# A nanobody against a RelE/StbE toxin, mutant by mutant

The target is a type II toxin-antitoxin mRNA interferase toxin (RelE/StbE family) from Roseateles aquatilis: MPAPRSVEWEESAEDLLAEILWRIRCDNEIAAERLNDDILSKLSIAACFPALYRESRRIEGAREIVVRPNFFVVYQVMPATIRVIDVVHARRDWPNPPAPSH

The starting binder is a 121-residue nanobody: QVQLQESGGGLVQAGGSLRLSCAASGRTSSIFAVGWFRQAPGTEREFVAAITWRKGSTYYADSVKGRFTISIDKAKNTVYLQMNSLKPEDTAVYYCAANESVSGLFNYQYWGQGTQVTVSS

Folding the sequences together gives this model.
Amino acid sequence: MPAPRSVEWEESAEDLLAEILWRIRCDNEIAAERLNDDILSKLSIAACFPALYRESRRIEGAREIVVRPNFFVVYQVMPATIRVIDVVHARRDWPNPPAPSH
Amino acid sequence: QVQLQESGGGLVQAGGSLRLSCAASGRTSSIFAVGWFRQAPGTEREFVAAITWRKGSTYYADSVKGRFTISIDKAKNTVYLQMNSLKPEDTAVYYCAANESVSGLFNYQYWGQGTQVTVSS
């Protein structure tokens, strides 16, 4: 039985996500933790079902996971892994995360 | 497996300085980030600072920004926390912690035993 794929990160994508998550954490620790958990959960699913998420319109041969309406993760399917190659945030004010709703 | 050992804690007067060290051993090539956390009696553990192993990007809690500096010596597999302008509020047990990927950024897998920092007035 073949082993399930593992998740690997291009260094630039990993560094970018860390920067985004730390920025959000400074203003809203719960939101940062929830975003991180959602990313991990969806990547785990993608590792098991690499074709589940939509094909990228921007990068041929890549797929995209929509984690939030304007936040998505781009990955490529490799023989033994899925490789996260980019993290995309569509809002220009992302470094100033939305105020928490109460 | 990654092992972490803190050192450098002690008693210091307010306004003074102290440098903590976190020596990493084992599979140190797998480390993504090292963080410092602290906990005073009767409080929850608090994030202090973090540094990414590869890029050296640094992050600080607002309460220590401008006073504390985190740095790394990869040749010695050691992370330092330079603590300046210390206040009595900085009194706590300081722990270093490490994770192996951005996916574990908020759930550090490896922890040291802690080192006591006491700031007297």

The site is mostly helical. The target's acidic Glu11, Glu14, Asp15 and Glu19 lie alongside its hydrophobic Leu17, Ala18, Leu21 and Trp22, and the surface continues through Arg25 to Asn36 and Leu40.

Numbering is sequential along each chain, without an antibody scheme. Every structure and binding outcome here is computed, not measured. Each mutant is compared with the baseline, the best design so far.

## Mutant 1

If serine 57 to leucine goes into the binder, is the complex more or less stable?

It is predicted to be more stable and becomes the baseline. In CDR2, Ser57 has no steady contact, whereas leucine reaches the target's Glu19 and Trp22, plausibly burying more nonpolar surface. The binder's Tyr59 also gains contact with target Arg25 and Cys26.

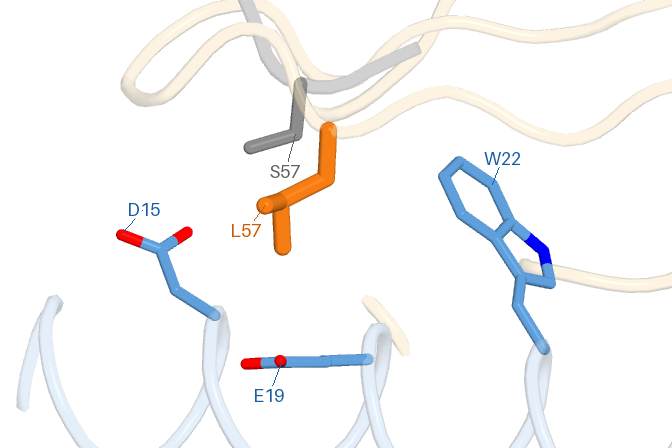
Serine 57 to leucine with target Glu19 and Trp22, showing the old side chain gray, the new orange and the target blue. Each close-up shows one of several predicted models, with close polar atoms joined by dashes; a bond that most other predictions lack is treated as absent in the text.

## Mutant 2

Is tyrosine 59 to phenylalanine likely to harm binding?

Yes, harm is predicted. Without its hydroxyl, this CDR2 ring keeps target Trp22 but trades Arg25 and Cys26 for Glu19. The binder's Leu57 also loses Trp22, suggesting that neighboring packing suffers.

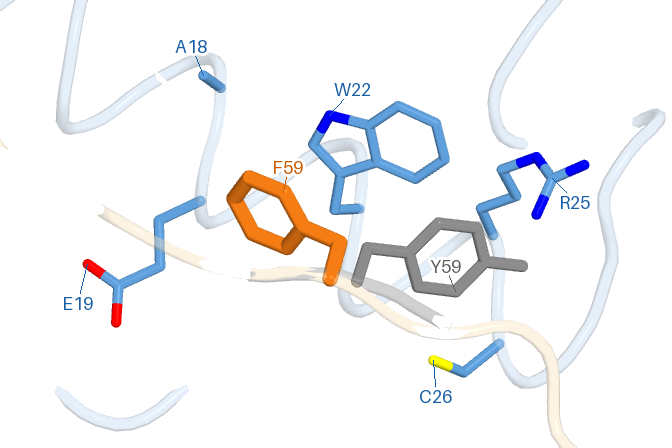
Tyrosine 59 to phenylalanine, with target Glu19, Trp22, Arg25 and Cys26.

## Mutant 3

Do phenylalanine 32 to arginine, lysine 55 to arginine, tyrosine 59 to glutamine and leucine 105 to isoleucine compromise binding?

Yes, predicted binding falls sharply. The arginines form salt bridges with target Glu14 and Glu19, but positions 32 and 105 lose target Ala18, and position 59 loses Arg25 and Cys26. New charge pairs apparently cannot offset the disturbed packing.

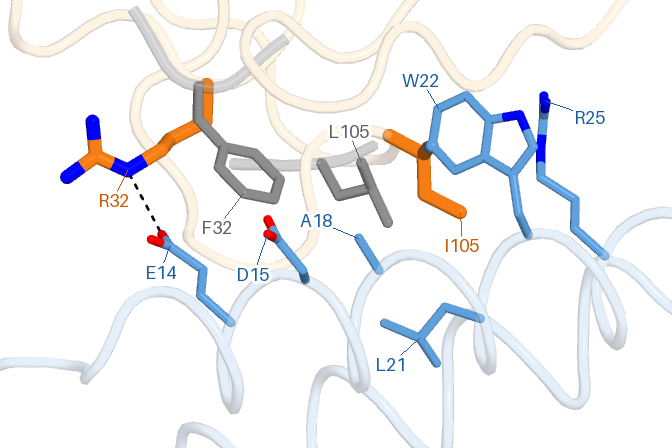
Leucine 105 to isoleucine and phenylalanine 32 to arginine, with target Glu14, Ala18 and Trp22.

## Mutant 4

Does lysine 55 to tyrosine cost any binding?

Yes, a large loss is predicted. Lys55 in CDR2 rests against target Asp15, where positive charge probably suits the acidic surroundings. The mutant cannot be placed reliably, so its contacts are unknown.

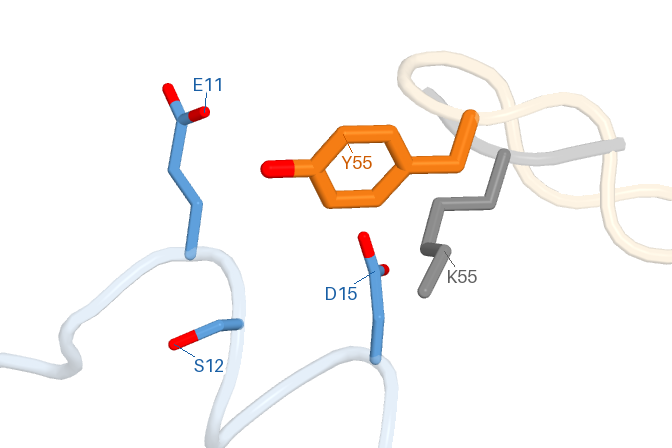
Lysine 55 to tyrosine, with target Glu11 and Asp15.

## Mutant 5

How does binding fare with phenylalanine 32 to leucine, tyrosine 59 to leucine, serine 103 to asparagine and phenylalanine 106 to tryptophan?

Modelled binding is impaired. In CDR3, Trp106 keeps phenylalanine's partners and adds a hydrogen bond to target Glu29. However, binder position 59 loses target Arg25 and binder Leu105 loses Ala18. No single mutation can be blamed.

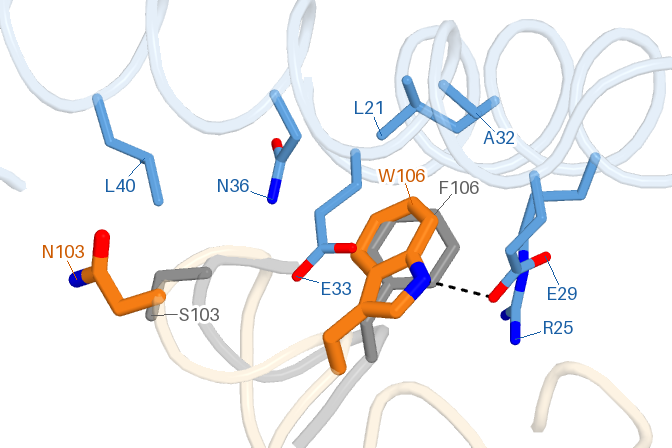
Phenylalanine 106 to tryptophan and serine 103 to asparagine, with target Glu29, Asn36 and Leu40.

## Mutant 6

Do alanine 33 to serine and asparagine 99 to alanine make a better binder?

Yes, by prediction, and both join the baseline. Ser33 in CDR1 only grazes target Trp22, and position 99 in CDR3 has no steady contact before or after. The benefit may be indirect, since binder Ser103 regains a backbone hydrogen bond to target Asn36.

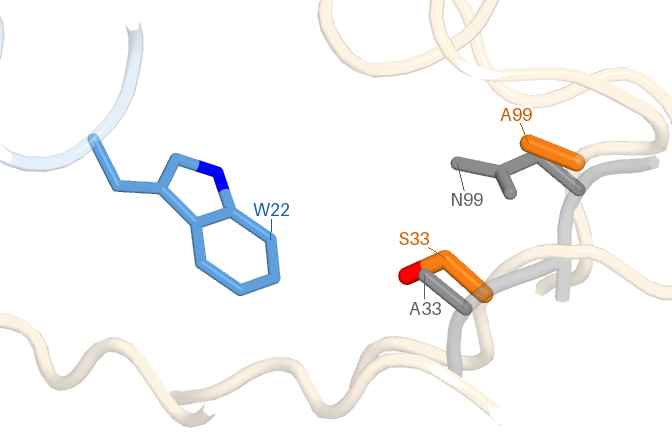
Alanine 33 to serine and asparagine 99 to alanine, with target Trp22.

## Mutant 7

If tyrosine 59 to phenylalanine goes into this baseline, is the complex more or less stable?

It is predicted to be far less stable. The ring keeps target Trp22 but loses Arg25 and Cys26, and binder Thr52 slips off Trp22. Tyrosine's extra reach seems useful in this setting.

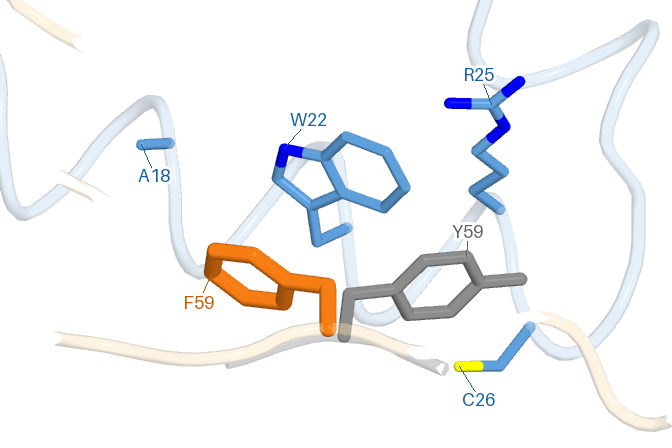
Tyrosine 59 to phenylalanine, with target Trp22, Arg25 and Cys26.

## Mutant 8

Is tyrosine 59 to phenylalanine with glutamine 109 to aspartate likely to be harmful?

Yes, considerable harm is expected. Phe59 again lacks target Arg25 and Cys26, while position 109 in CDR3 makes no lasting contact either way. Mutant 7 shows that the phenylalanine alone suffices for a large drop.

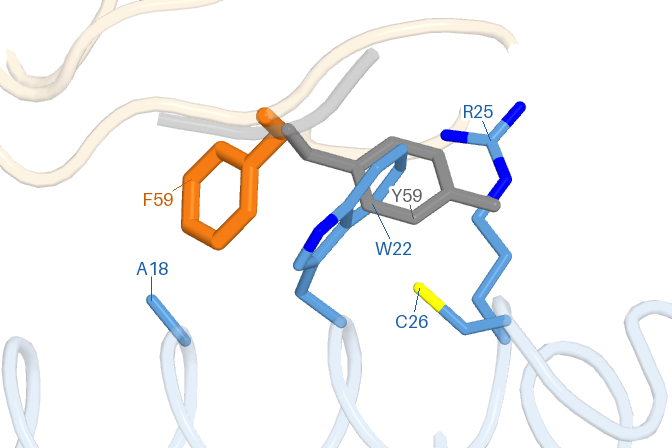
Tyrosine 59 to phenylalanine, with target Ala18, Trp22, Arg25 and Cys26.

## Mutant 9

Do phenylalanine 32 to histidine and arginine 54 to glutamate compromise binding?

Yes, predicted binding is badly compromised. Phe32 in CDR1 covers target Glu14 and Ala18, and Arg54 in CDR2 forms salt bridges with Glu11, Glu14 and Asp15. That patch would probably repel glutamate, but the mutant has no dependable structure and histidine may contribute.

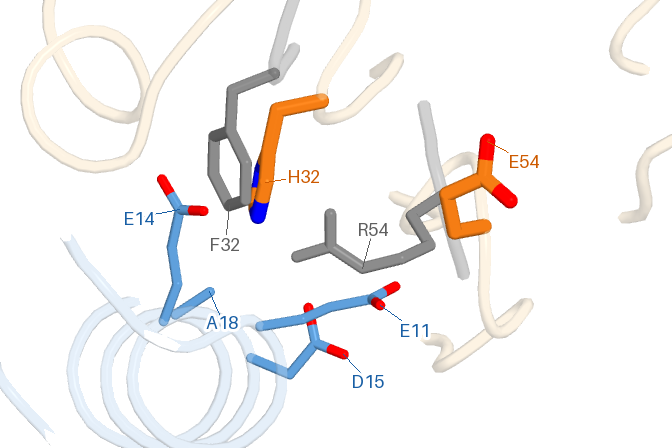
Phenylalanine 32 to histidine and arginine 54 to glutamate, with target Glu11, Glu14 and Asp15.

## Mutant 10

Do lysine 55 to threonine and phenylalanine 106 to serine cost anything?

Yes, much of the predicted binding is lost. Thr55 still meets target Asp15, though without a charge. Phe106 spans target Leu21, Arg25, Ala32, Glu33 and Asn36, whereas serine offers just a hydrogen bond to Asn36, probably a poor exchange for a broad ring.

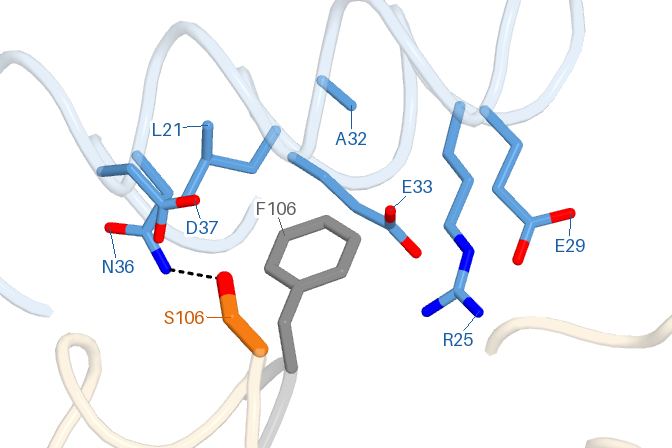
Phenylalanine 106 to serine, with target Leu21, Arg25 and Asn36.

## Mutant 11

What is the binding outcome of threonine 52 to isoleucine?

Computed binding is impaired. This CDR2 residue keeps target Trp22 and adds Ala18, but binder Arg54 loses its hydrogen bond to the backbone of target Glu11. With gains and losses mixed, the contacts give no clear explanation.

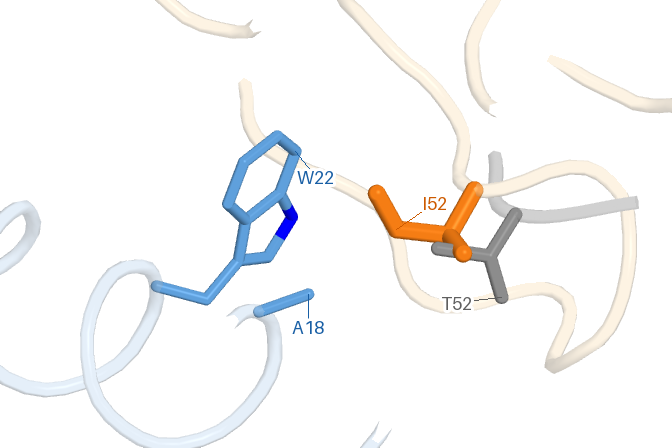
Threonine 52 to isoleucine, with target Ala18 and Trp22.

## Mutant 12

Do phenylalanine 32 to leucine, threonine 52 to isoleucine, serine 103 to alanine and tyrosine 108 to phenylalanine make a better binder?

Yes, predicted binding improves, and all four enter the baseline. Leu32 adds target Asp15, Ile52 moves from Trp22 to Ala18 and Glu19, and Phe108 in CDR3 settles against Trp22, which tyrosine only brushes. Binder Ser33 now hydrogen bonds to Trp22, although Ala103 loosens from target Asn36 and Leu40.

Closer enclosure of Trp22 may explain the gain. Ile52 alone is unfavorable, so the credit belongs to the combination.

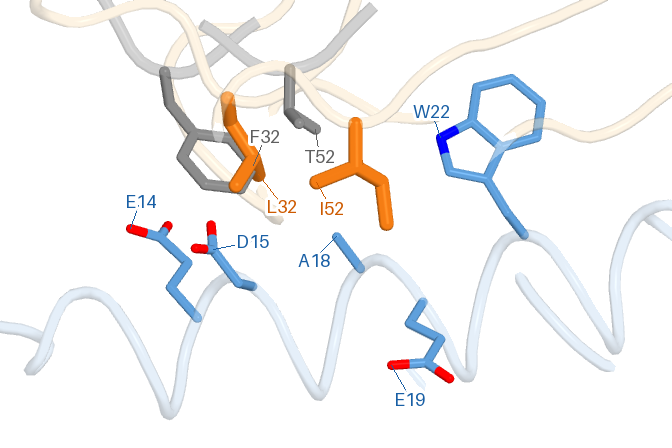
Phenylalanine 32 to leucine and threonine 52 to isoleucine, with target Asp15, Ala18 and Glu19.

## Mutant 13

With alanine 50 to histidine and arginine 54 to tyrosine, is the complex more or less stable?

It is computed to be much less stable. His50 in CDR2 gains a hydrogen bond to target Trp22 as binder Ser33 loses its own. Neutral Tyr54 cannot replace arginine's salt bridges to target Glu11 and Asp15, a likely cost.

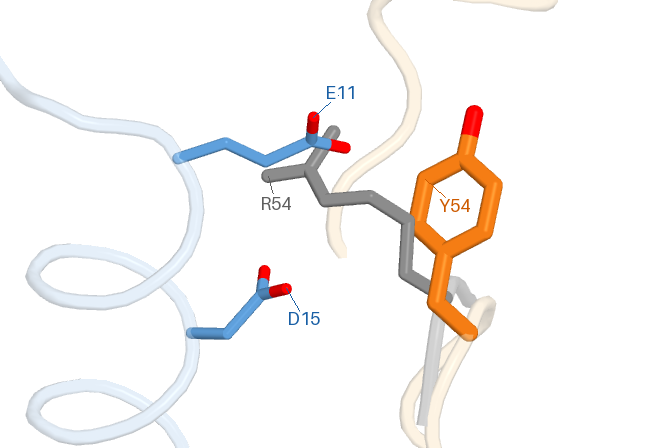
Arginine 54 to tyrosine, with target Glu11 and Asp15.

## Mutant 14

Is alanine 50 to valine likely to harm binding?

Yes, weaker binding is predicted. Valine still touches target Trp22, but binder Ser33 loses its hydrogen bond there and framework Phe47 loses target Cys26. The added bulk may crowd a snug fit.

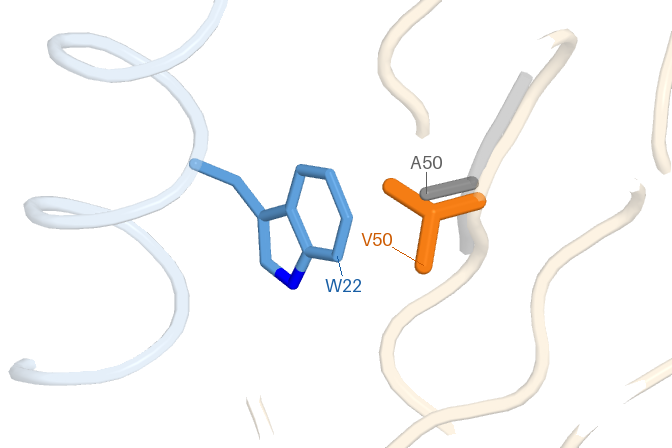
Alanine 50 to valine, with target Trp22.

## Mutant 15

Does alanine 50 to valine with leucine 105 to phenylalanine compromise binding?

Yes, modelled binding declines. In CDR3, Phe105 reaches target Trp9, Glu14 and Leu17 but gives up Trp22 and a backbone hydrogen bond to Arg25. The contacts lost with valine alone are still missing, and the wider reach does not restore the baseline.

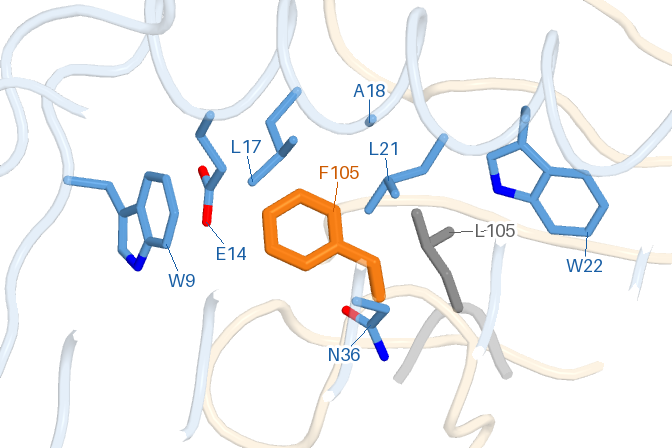
Leucine 105 to phenylalanine, with target Trp9, Leu17 and Trp22.

## Mutant 16

Do serine 33 to threonine and tyrosine 59 to phenylalanine cost any binding?

No, predicted binding roughly holds, and the baseline stays. Threonine preserves the hydrogen bond to target Trp22. Tyr59 now lies against target Glu19, Trp22 and Arg23, all of which phenylalanine keeps. The tyrosine hydroxyl may matter less in this arrangement, or Thr33 may compensate.

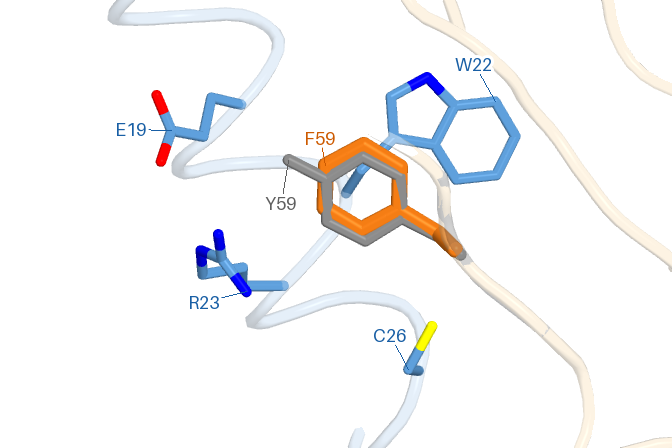
Tyrosine 59 to phenylalanine, with target Glu19, Trp22 and Arg23.

## Mutant 17

How does binding respond to serine 33 to alanine and arginine 54 to serine?

Predicted binding is greatly impaired. Ala33 lacks the hydroxyl that bonds to target Trp22, and Ser54 replaces salt bridges to target Glu11 and Asp15 with a hydrogen bond to Asp15. Either loss could contribute.

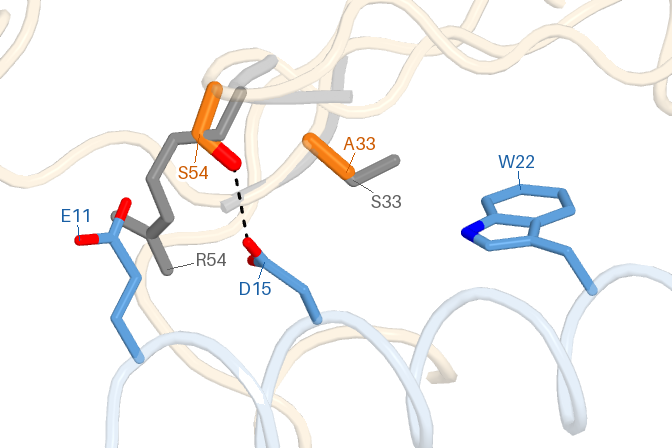
Arginine 54 to serine and serine 33 to alanine, with target Glu11, Asp15 and Trp22.

## Mutant 18

Do serine 33 to isoleucine, arginine 54 to tyrosine, tyrosine 59 to glutamate and phenylalanine 106 to histidine make a better binder?

No, a far worse one is predicted, with no trustworthy placement on the target. The mutations remove a hydroxyl beside target Trp22, a positive charge beside Asp15, and large aromatic surfaces against Trp22 and Leu21. Their effects cannot be separated.

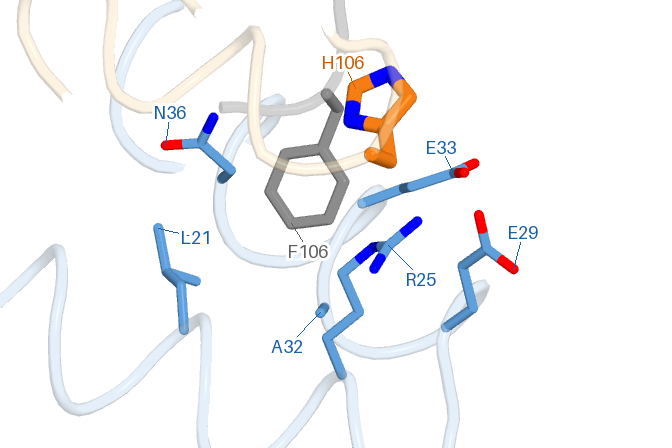
Phenylalanine 106 to histidine, with target Leu21, Arg25 and Asn36.

## Mutant 19

If isoleucine 52 to histidine and leucine 105 to methionine go in, is the complex more or less stable?

It is expected to be far less stable. Met105 retains leucine's contacts, while His52 leaves target Ala18 and Glu19 for Asp15, which binder Lys55 loses. This points toward the more polar histidine, without isolating it.

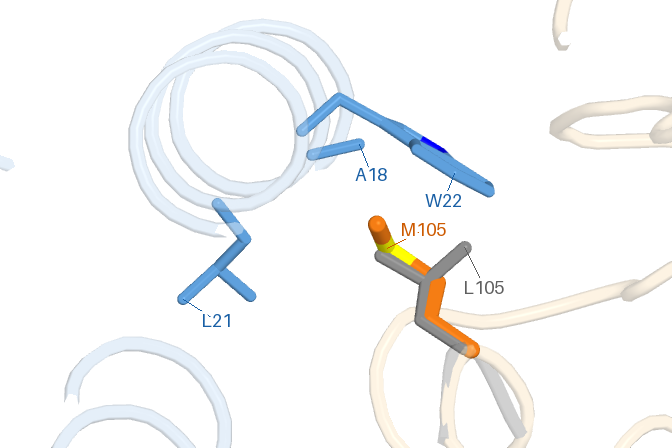
Leucine 105 to methionine, with target Ala18, Leu21 and Trp22.

## What does this target want from a binder?

The best design is mutant 12, predicted to bind far better than the start, with a confidently modelled interface: QVQLQESGGGLVQAGGSLRLSCAASGRTSSILSVGWFRQAPGTEREFVAAIIWRKGLTYYADSVKGRFTISIDKAKNTVYLQMNSLKPEDTAVYYCAAAESVAGLFNFQYWGQGTQVTVSS

It carries Leu32, Ser33, Ile52, Leu57, Ala99, Ala103 and Phe108. Of these, only Leu57 shows a benefit as a lone mutation.

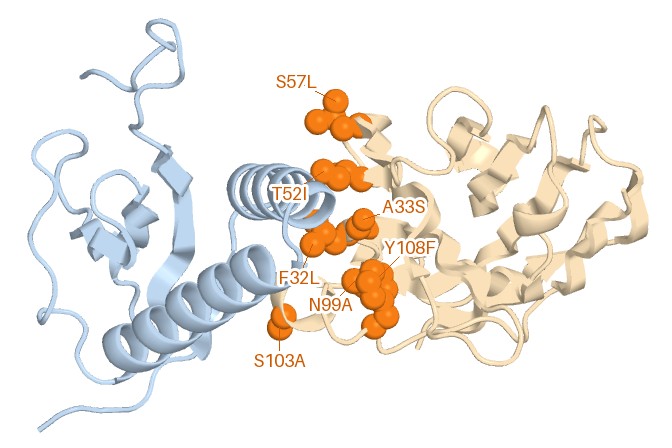
The final complex, with the target pale blue, the binder pale orange and side chains that differ from the start as orange spheres.

The predictions favor positive charge at binder positions 54 and 55, facing the target's Glu11, Asp15 and Glu19. Around target Trp22 they favor a small Ala50, a hydroxyl at 33 and aromatic rings at 47, 59 and 108, with tyrosine the safer choice at 59. The binder's hydrophobic Leu32, Ile52, Leu57, Val102 and Leu105 cover the helix around target Ala18, while Phe106 spans from target Leu21 to Asn36.

They disfavor removing or reversing those positive charges, enlarging position 50, and combinations that put small or polar residues at 106. New salt bridges or hydrogen bonds do not appear to repay lost packing, and a mutation's predicted value can depend on the others around it.